Engineer: The target is peroxisome biogenesis protein 5-like, from Mesangiospermae: MALDLKPNYVRAWANMGISYANQGMHEDSIRYYVRALAMNPKADNAWQYLRISLSCASRNDMFEACDSRNIDVLQKEFPL

The starting antibody Fv is: VH: QVQLKQSGPGLVQPSQSLSITCTVSGFSLDDARIHWVRQSPGKGLEWLGVIFVVGSTGYNTPFTSRLSINKDNSKSQVFFKMNSLQSNDTAIYYCARGDEEHRPVFAYWGQGTLVTVSA VL: DILLTQSPVILSVSPGERVSFSCRASQSINRSLHWYQQRTNGSPRLLIKYASELESGIPSRFSGSGSGTDFTLSINSVESEDIADYYCQQSSQYPLTFGAGTKLELK

A model of the two together, with the target as the first chain:
Amino acid sequence: MALDLKPNYVRAWANMGISYANQGMHEDSIRYYVRALAMNPKADNAWQYLRISLSCASRNDMFEACDSRNIDVLQKEFPL
Amino acid sequence: QVQLKQSGPGLVQPSQSLSITCTVSGFSLDDARIHWVRQSPGKGLEWLGVIFVVGSTGYNTPFTSRLSINKDNSKSQVFFKMNSLQSNDTAIYYCARGDEEHRPVFAYWGQGTLVTVSA
Amino acid sequence: DILLTQSPVILSVSPGERVSFSCRASQSINRSLHWYQQRTNGSPRLLIKYASELESGIPSRFSGSGSGTDFTLSINSVESEDIADYYCQQSSQYPLTFGAGTKLELK
């Protein structure tokens, strides 16, 4: 319900992730993608951006969680 | 109040193993990453590795073959083990935690453990 | 790996003088640069996070600036308790890395 009322919040979180990633703040960018995906797990572009940021931050330990779309594991590791 | 307390100093023979226990209080290991950093006169501060919230680890490349970090969340303990020590591994070893938002900015440090590897 | 280069190696100043510490990153890390103080026999102490955010409990004579690759820590009026080593650290990506440090001495 809150996600349906807040579609702009999902886009805003994803845009913050993009902004941090473009600035070279790779570890910080991941948290914002994870927040957006927790709100809308079907945002395919945000999954792709998350995978890139995990690679840039050298968080290879999280590739399987990202590739399997395990949002619960991701939220545990990258809380806001 | 956040605290990280490390097991005491050690004298280690060459090629032996180093074990340090970091006991934490004031926070849960379910919610925090614990990093290990050492400091030597020749190399200054060196990040060695981390155990993440989910239990996975990251190790700095020179240490991947001989460093192992484990934890027991129920005991609030993190275990650092490094094998095959040589004289250039003589250093003060620290465990450290991130800031209040759990970012890898080291706001909290253990007291350090001086490890001397005999020549 | 991201290399952090600190300069100078040693700063010698008189009490009350302004001093600046330099840290340069081998690639852009924007504001993912943090500063630590370490006194003799002490653990590192976080001073500044994200280039310019003063950590709680740190005196206001400390400030930080910079973005991208060039970063500065400043003390606007050095006091005797500021005698220490100063280190920068990046958190953009793993492995996390530190600069080699700058030693602050009083004349």

How does it sit?

Analyst: All structures and binding outcomes here are predictions from modelled complexes, not measurements. Numbering is sequential along each chain, and I label binder residues heavy or light.

Heavy Arg33 forms salt bridges with target Glu27 and Glu77, and heavy Arg103 with target Asp28. CDR-H2 lies against target Arg59, Asp61, Lys76 and Glu77. The light chain meets the target around Gln23 to Asp28 and Ala57 to Arg59. This design is our first template.

Engineer: Is the variant with heavy V54L and S56Y a stronger binder than the template?

Analyst: No, it is predicted to be far weaker. Heavy Val54 rests against target Lys76 and Glu77, while heavy Ser56 hydrogen-bonds to target Asp61. Both replacements are larger and may crowd this patch, but the variant has no reliable pose to show it.

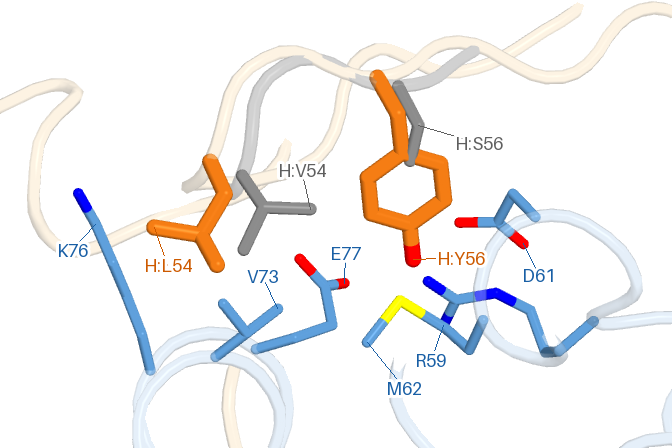
Heavy V54L and S56Y overlaid on the template pose near target Asp61, Lys76 and Glu77, with old side chains gray, new ones orange and target residues blue. The close-ups each come from a single predicted structure, whose polar contacts are dashed; the text counts only contacts that most of the models share.

Engineer: Do heavy V53Q and light Y94F impair binding?

Analyst: Yes, predicted binding is badly impaired, with no clear placement. Heavy Val53 touches target Lys76, and light Tyr94 lies against target Glu27 and Arg59. Glutamine is longer and more polar than valine, and phenylalanine lacks tyrosine's hydroxyl. Either difference could matter.

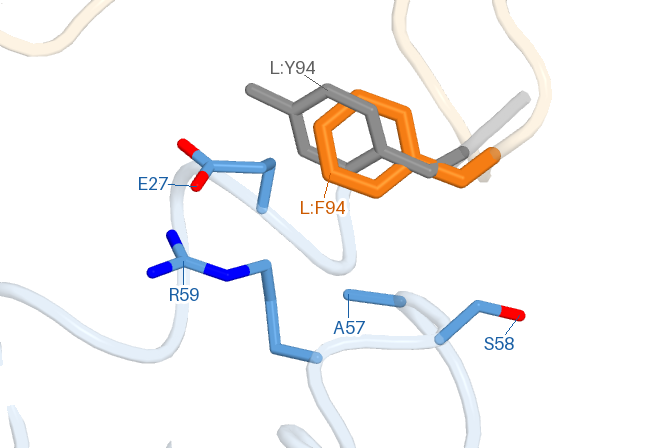
Light Y94F overlaid on the template pose beside target Glu27 and Arg59.

Engineer: Is the variant with heavy R103N and light R31G worse at binding?

Analyst: Yes, it is computed to be much worse, and its pose is uncertain. Short, neutral asparagine cannot reproduce the salt bridge from heavy Arg103 to target Asp28. Light Arg31 only grazes target Met25, so the bridge is the likelier loss.

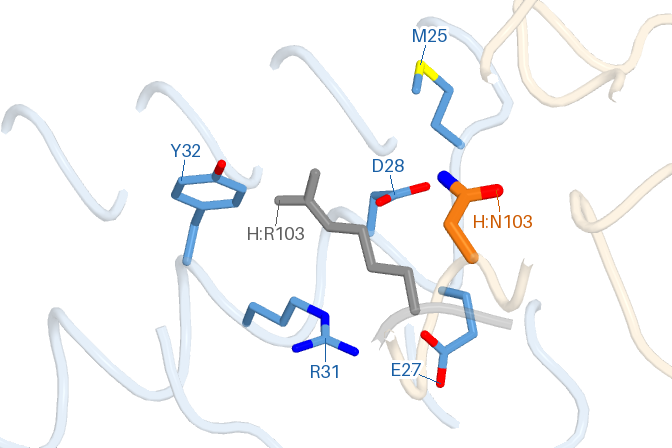
Heavy R103N overlaid on the template pose near target Asp28 and Arg31.

Engineer: Is binding preserved, improved or reduced following heavy R103F and light Y50F?

Analyst: Sharply reduced in the prediction, with no dependable pose. The changes remove a positive charge and a hydroxyl that both engage target Asp28. Two nonpolar rings would probably leave that carboxylate short of partners.

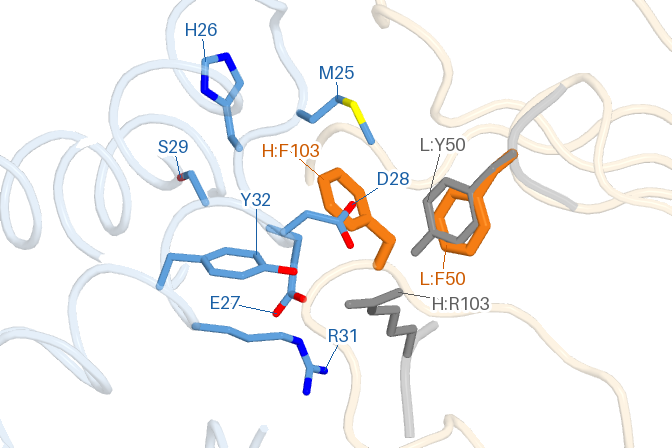
Heavy R103F and light Y50F overlaid on the template pose around target Met25 and Asp28.

Engineer: Do heavy F52K and light Y94E reduce affinity?

Analyst: Yes, predicted affinity falls steeply, and no convincing pose emerges. Heavy Phe52 lies against target Arg59, Asp61 and Glu77, and light Tyr94 also meets that arginine. Although the patch is charged, flexible charged side chains may be poor substitutes for broad rings.

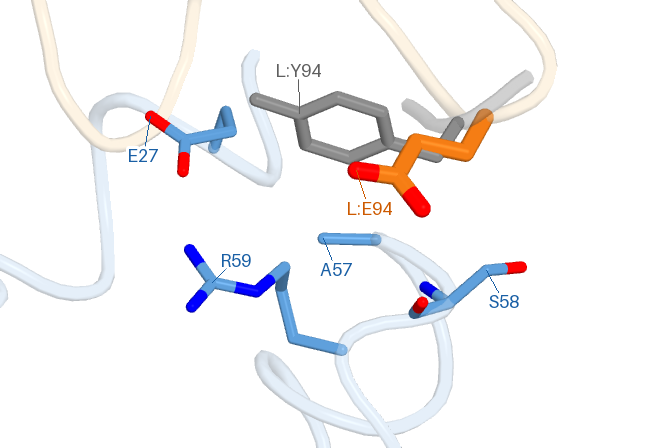
Light Y94E overlaid on the template pose beside target Glu27 and Arg59.

Engineer: How would heavy F106L and A107K change the interaction?

Analyst: They are predicted to strengthen it, and both enter the template. Neither CDR-H3 position touches the target steadily, before or after, so direct contacts don't explain the gain. An effect on loop shape is possible.

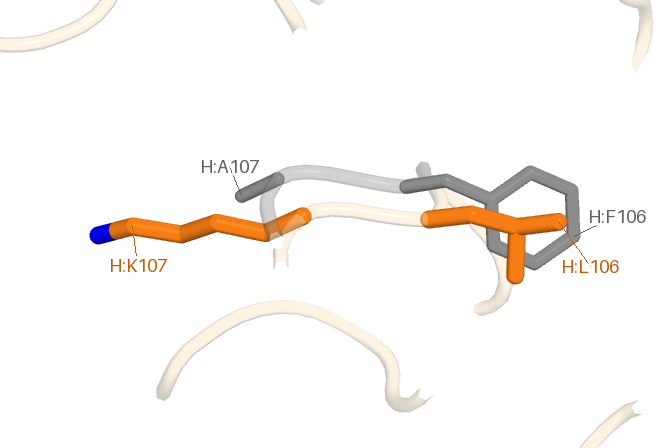
Heavy F106L and A107K, with no target residue close enough to draw.

Engineer: Do heavy V54P and E101D make a stronger binder than this new template?

Analyst: No, a far weaker one is predicted, without a settled pose. The backbone of heavy Val54 hydrogen-bonds to target Glu77. Proline lacks an amide hydrogen and restricts the backbone, which could disrupt that bond. Heavy Glu101 has no consistent contact in this template.

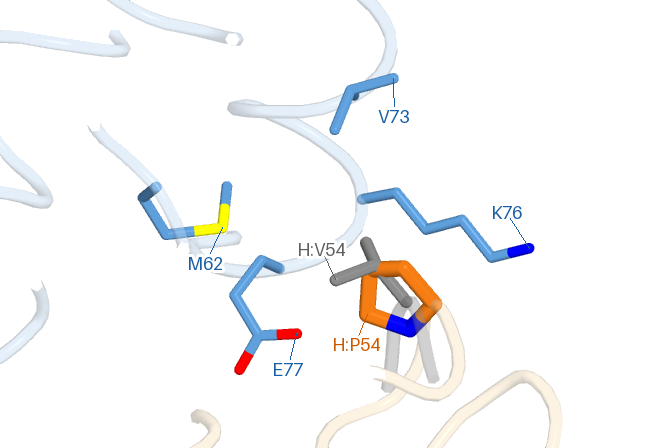
Heavy V54P overlaid on the template pose near target Lys76 and Glu77.

Engineer: Do heavy F52R and light N30K impair binding?

Analyst: Yes, modelled binding suffers greatly, and the placement is unreliable. Replacing heavy Phe52 again trades a ring for a positive charge near target Arg59, which may repel it. Lysine could also disturb the contact between light Asn30 and target Met25.

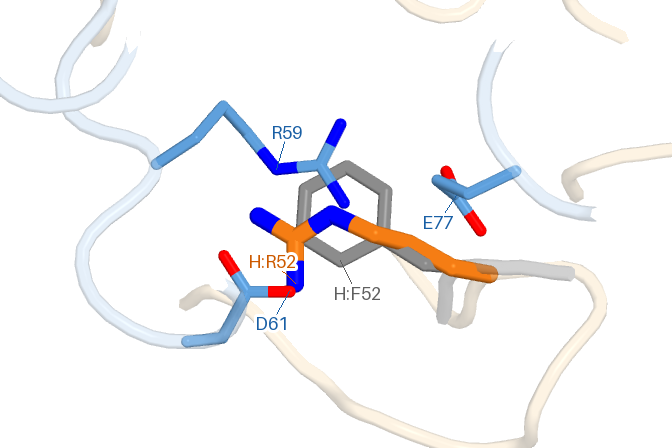
Heavy F52R overlaid on the template pose among target Arg59, Asp61 and Glu77.

Engineer: Is binding worse with heavy D30Q and H102D?

Analyst: Yes, far worse by prediction, with no trustworthy pose. Heavy His102 rests on target Pro79 and hydrogen-bonds through its backbone to target Arg31. Aspartate may lose the ring's packing. Heavy Asp30 only brushes target Lys76, though losing its charge could contribute.

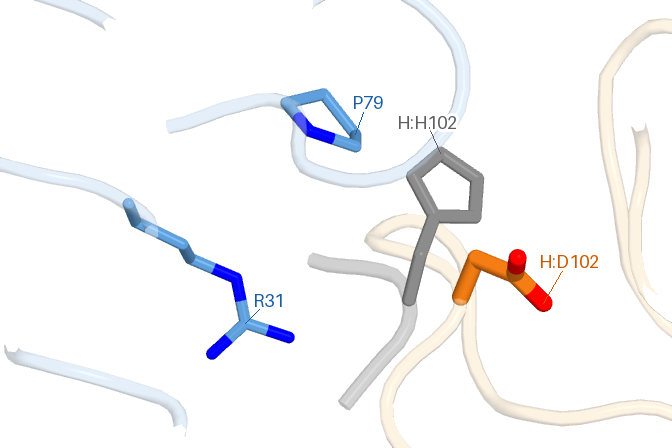
Heavy H102D beside target Arg31 and Pro79.

Engineer: Is binding preserved, improved or reduced after heavy R103D and P104Y?

Analyst: Predicted binding is greatly reduced. Heavy Tyr104 meets target Glu27 and hydrogen-bonds to target Asp28, where proline has no steady contact. But heavy Asp103 loses the salt bridge and only grazes target Glu77. Reversing the charge near these acids probably outweighs the new contacts.

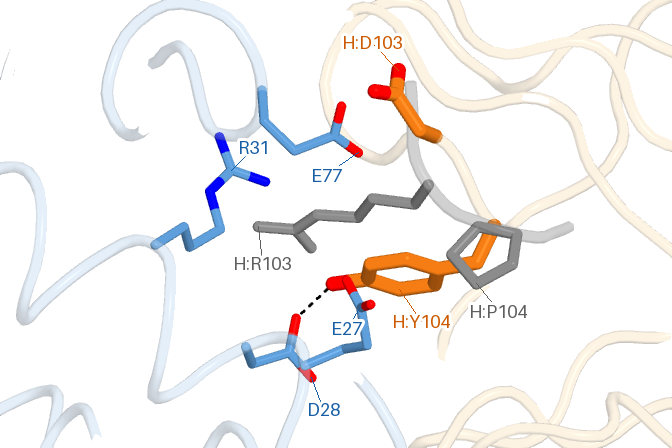
Heavy R103D and P104Y with target Glu27, Asp28, Arg31 and Glu77.

Engineer: Do light N30G and R31I reduce affinity?

Analyst: No, predicted affinity rises greatly, and both join the template. Light Ile31 packs against target Met25, a good hydrophobic match, where arginine has no lasting contact. Light Gly30 exchanges asparagine's contact with that methionine for a backbone-to-backbone hydrogen bond with target Gln23.

Light Ser28 also gains a hydrogen bond to that glutamine's backbone, and light Ser32 and Tyr50 gain bonds to target Asp28. Glycine's flexibility may let CDR-L1 settle closer, but this step doesn't separate the two changes.

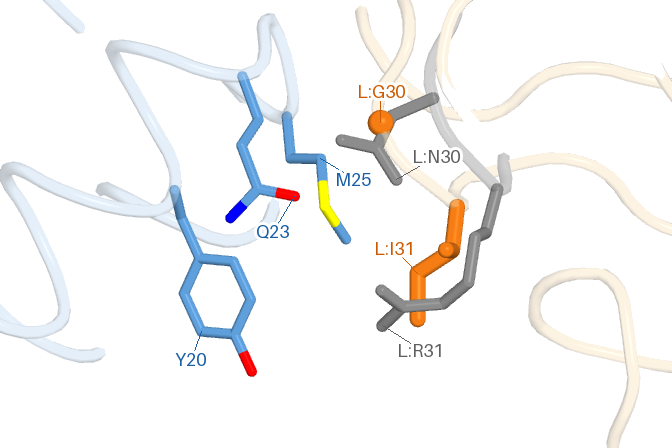
Light N30G and R31I near target Tyr20, Gln23 and Met25.

Engineer: How would light Q93V and Y94D change the interaction?

Analyst: They are expected to weaken it severely. Light Val93 loses glutamine's contact with target Ala57. Light Asp94 touches target Ser58, but tyrosine's packing against target Arg59 and its backbone bonds to target Ala57 and Ser58 are gone. CDR-L1 loses hydrogen bonds too, suggesting that CDR-L3 helps seat its neighbour.

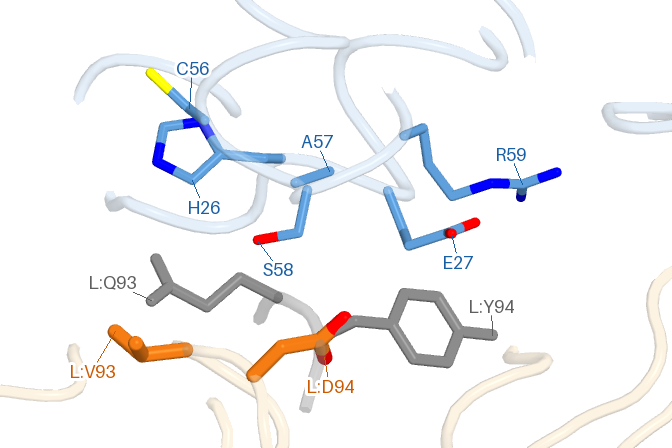
Light Q93V and Y94D beside target Ala57, Ser58 and Arg59.

Engineer: Is the variant with heavy R103I and light S92N stronger than the template?

Analyst: No, it is predicted to be much weaker, and it sits differently. In the template, light Ser92 hydrogen-bonds to the target backbone at Gly24, His26 and Glu27. Light Asn92 instead meets target Arg51, while heavy Ile103 skims target Ile18 and Tyr33. Losing the salt bridge, enlarging the serine, or both may unseat the binder.

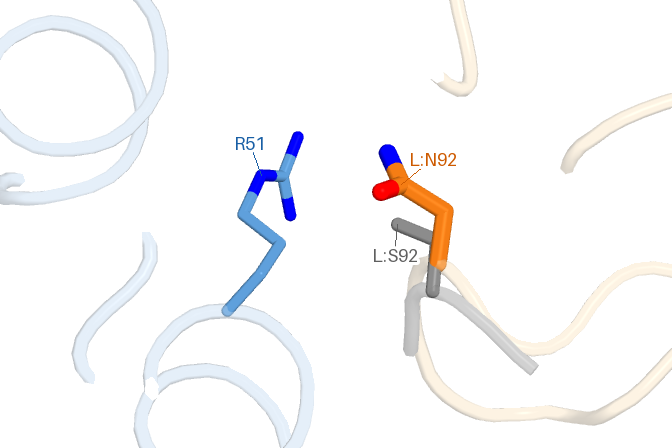
Light S92N near target Arg51, with the template overlaid on the variant's pose.

Engineer: Do heavy R33F and light I29V impair binding?

Analyst: Yes, computed binding is heavily impaired, leaving the pose unresolved. Phenylalanine cannot replace the bridges from heavy Arg33 to target Glu27 and Glu77. That seems the larger loss, since light Ile29 makes only glancing contact with target Gln23 to Met25.

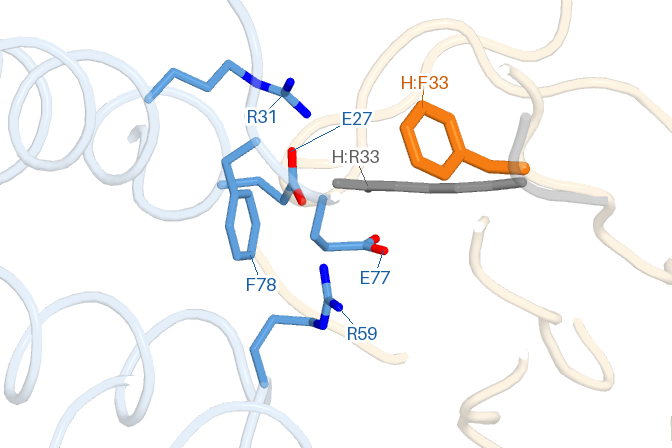
Heavy R33F overlaid on the template pose near target Glu27 and Glu77.

Engineer: Is the variant with heavy S56A and R103N worse at binding?

Analyst: Yes, it is predicted to be far worse, with no firm placement. Alanine lacks the hydroxyl that heavy Ser56 offers target Asp61, and asparagine lacks the charge that heavy Arg103 offers target Asp28. Either loss could be responsible.

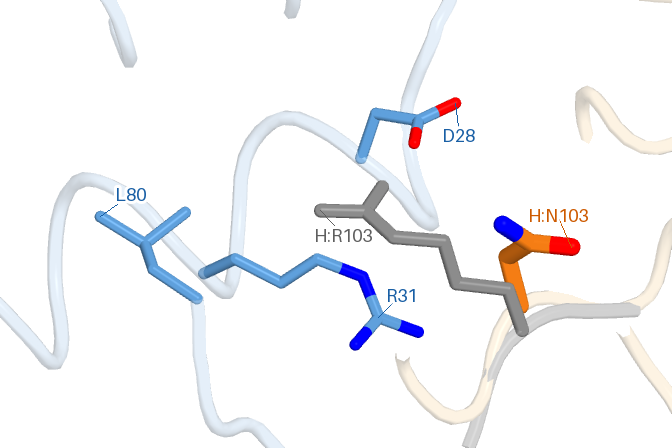
Heavy R103N overlaid on the template pose near target Asp28, Arg31 and Leu80.

Engineer: Which design is best overall?

Analyst: The template carrying heavy F106L and A107K with light N30G and R31I. It is predicted to bind far better than the start, with a confidently modelled interface: VH: QVQLKQSGPGLVQPSQSLSITCTVSGFSLDDARIHWVRQSPGKGLEWLGVIFVVGSTGYNTPFTSRLSINKDNSKSQVFFKMNSLQSNDTAIYYCARGDEEHRPVLKYWGQGTLVTVSA VL: DILLTQSPVILSVSPGERVSFSCRASQSIGISLHWYQQRTNGSPRLLIKYASELESGIPSRFSGSGSGTDFTLSINSVESEDIADYYCQQSSQYPLTFGAGTKLELK

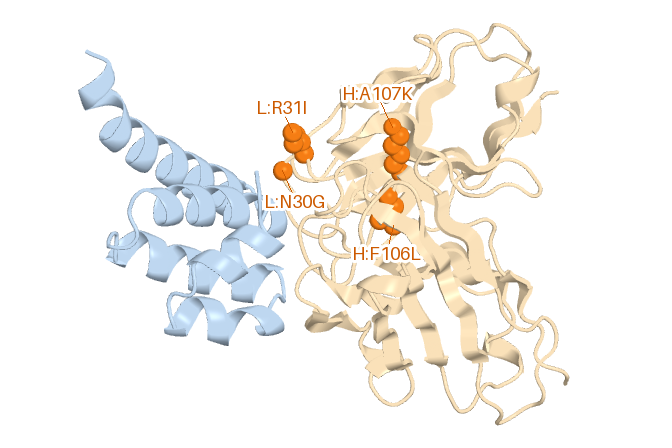
The final complex, with the target pale blue, the binder pale orange and side chains that differ from the start as orange spheres.

Engineer: What does this target want from a binder?

Analyst: The predictions favor positive or hydrogen-bonding partners for its acids: heavy Arg33 for target Glu27 and Glu77, heavy Ser56 for target Asp61, and heavy Arg103 with light Ser32 and Tyr50 for target Asp28. They favor aromatic rings at heavy 52 and light 94 around target Arg59, and compact valines at heavy 53 and 54 against target Lys76 and Glu77.

Along target Gln23 to Glu27, they favor small residues that bond to the backbone, light Gly30 and Ser92, with hydrophobic light Ile31 on target Met25. Heavy Leu106 and Lys107 appear to help indirectly.

Because the changes come in pairs, each single preference is an inference. Still, the predictions argue against removing either bridging arginine, replacing those rings with charges, or putting bulk or proline into the tip of CDR-H2.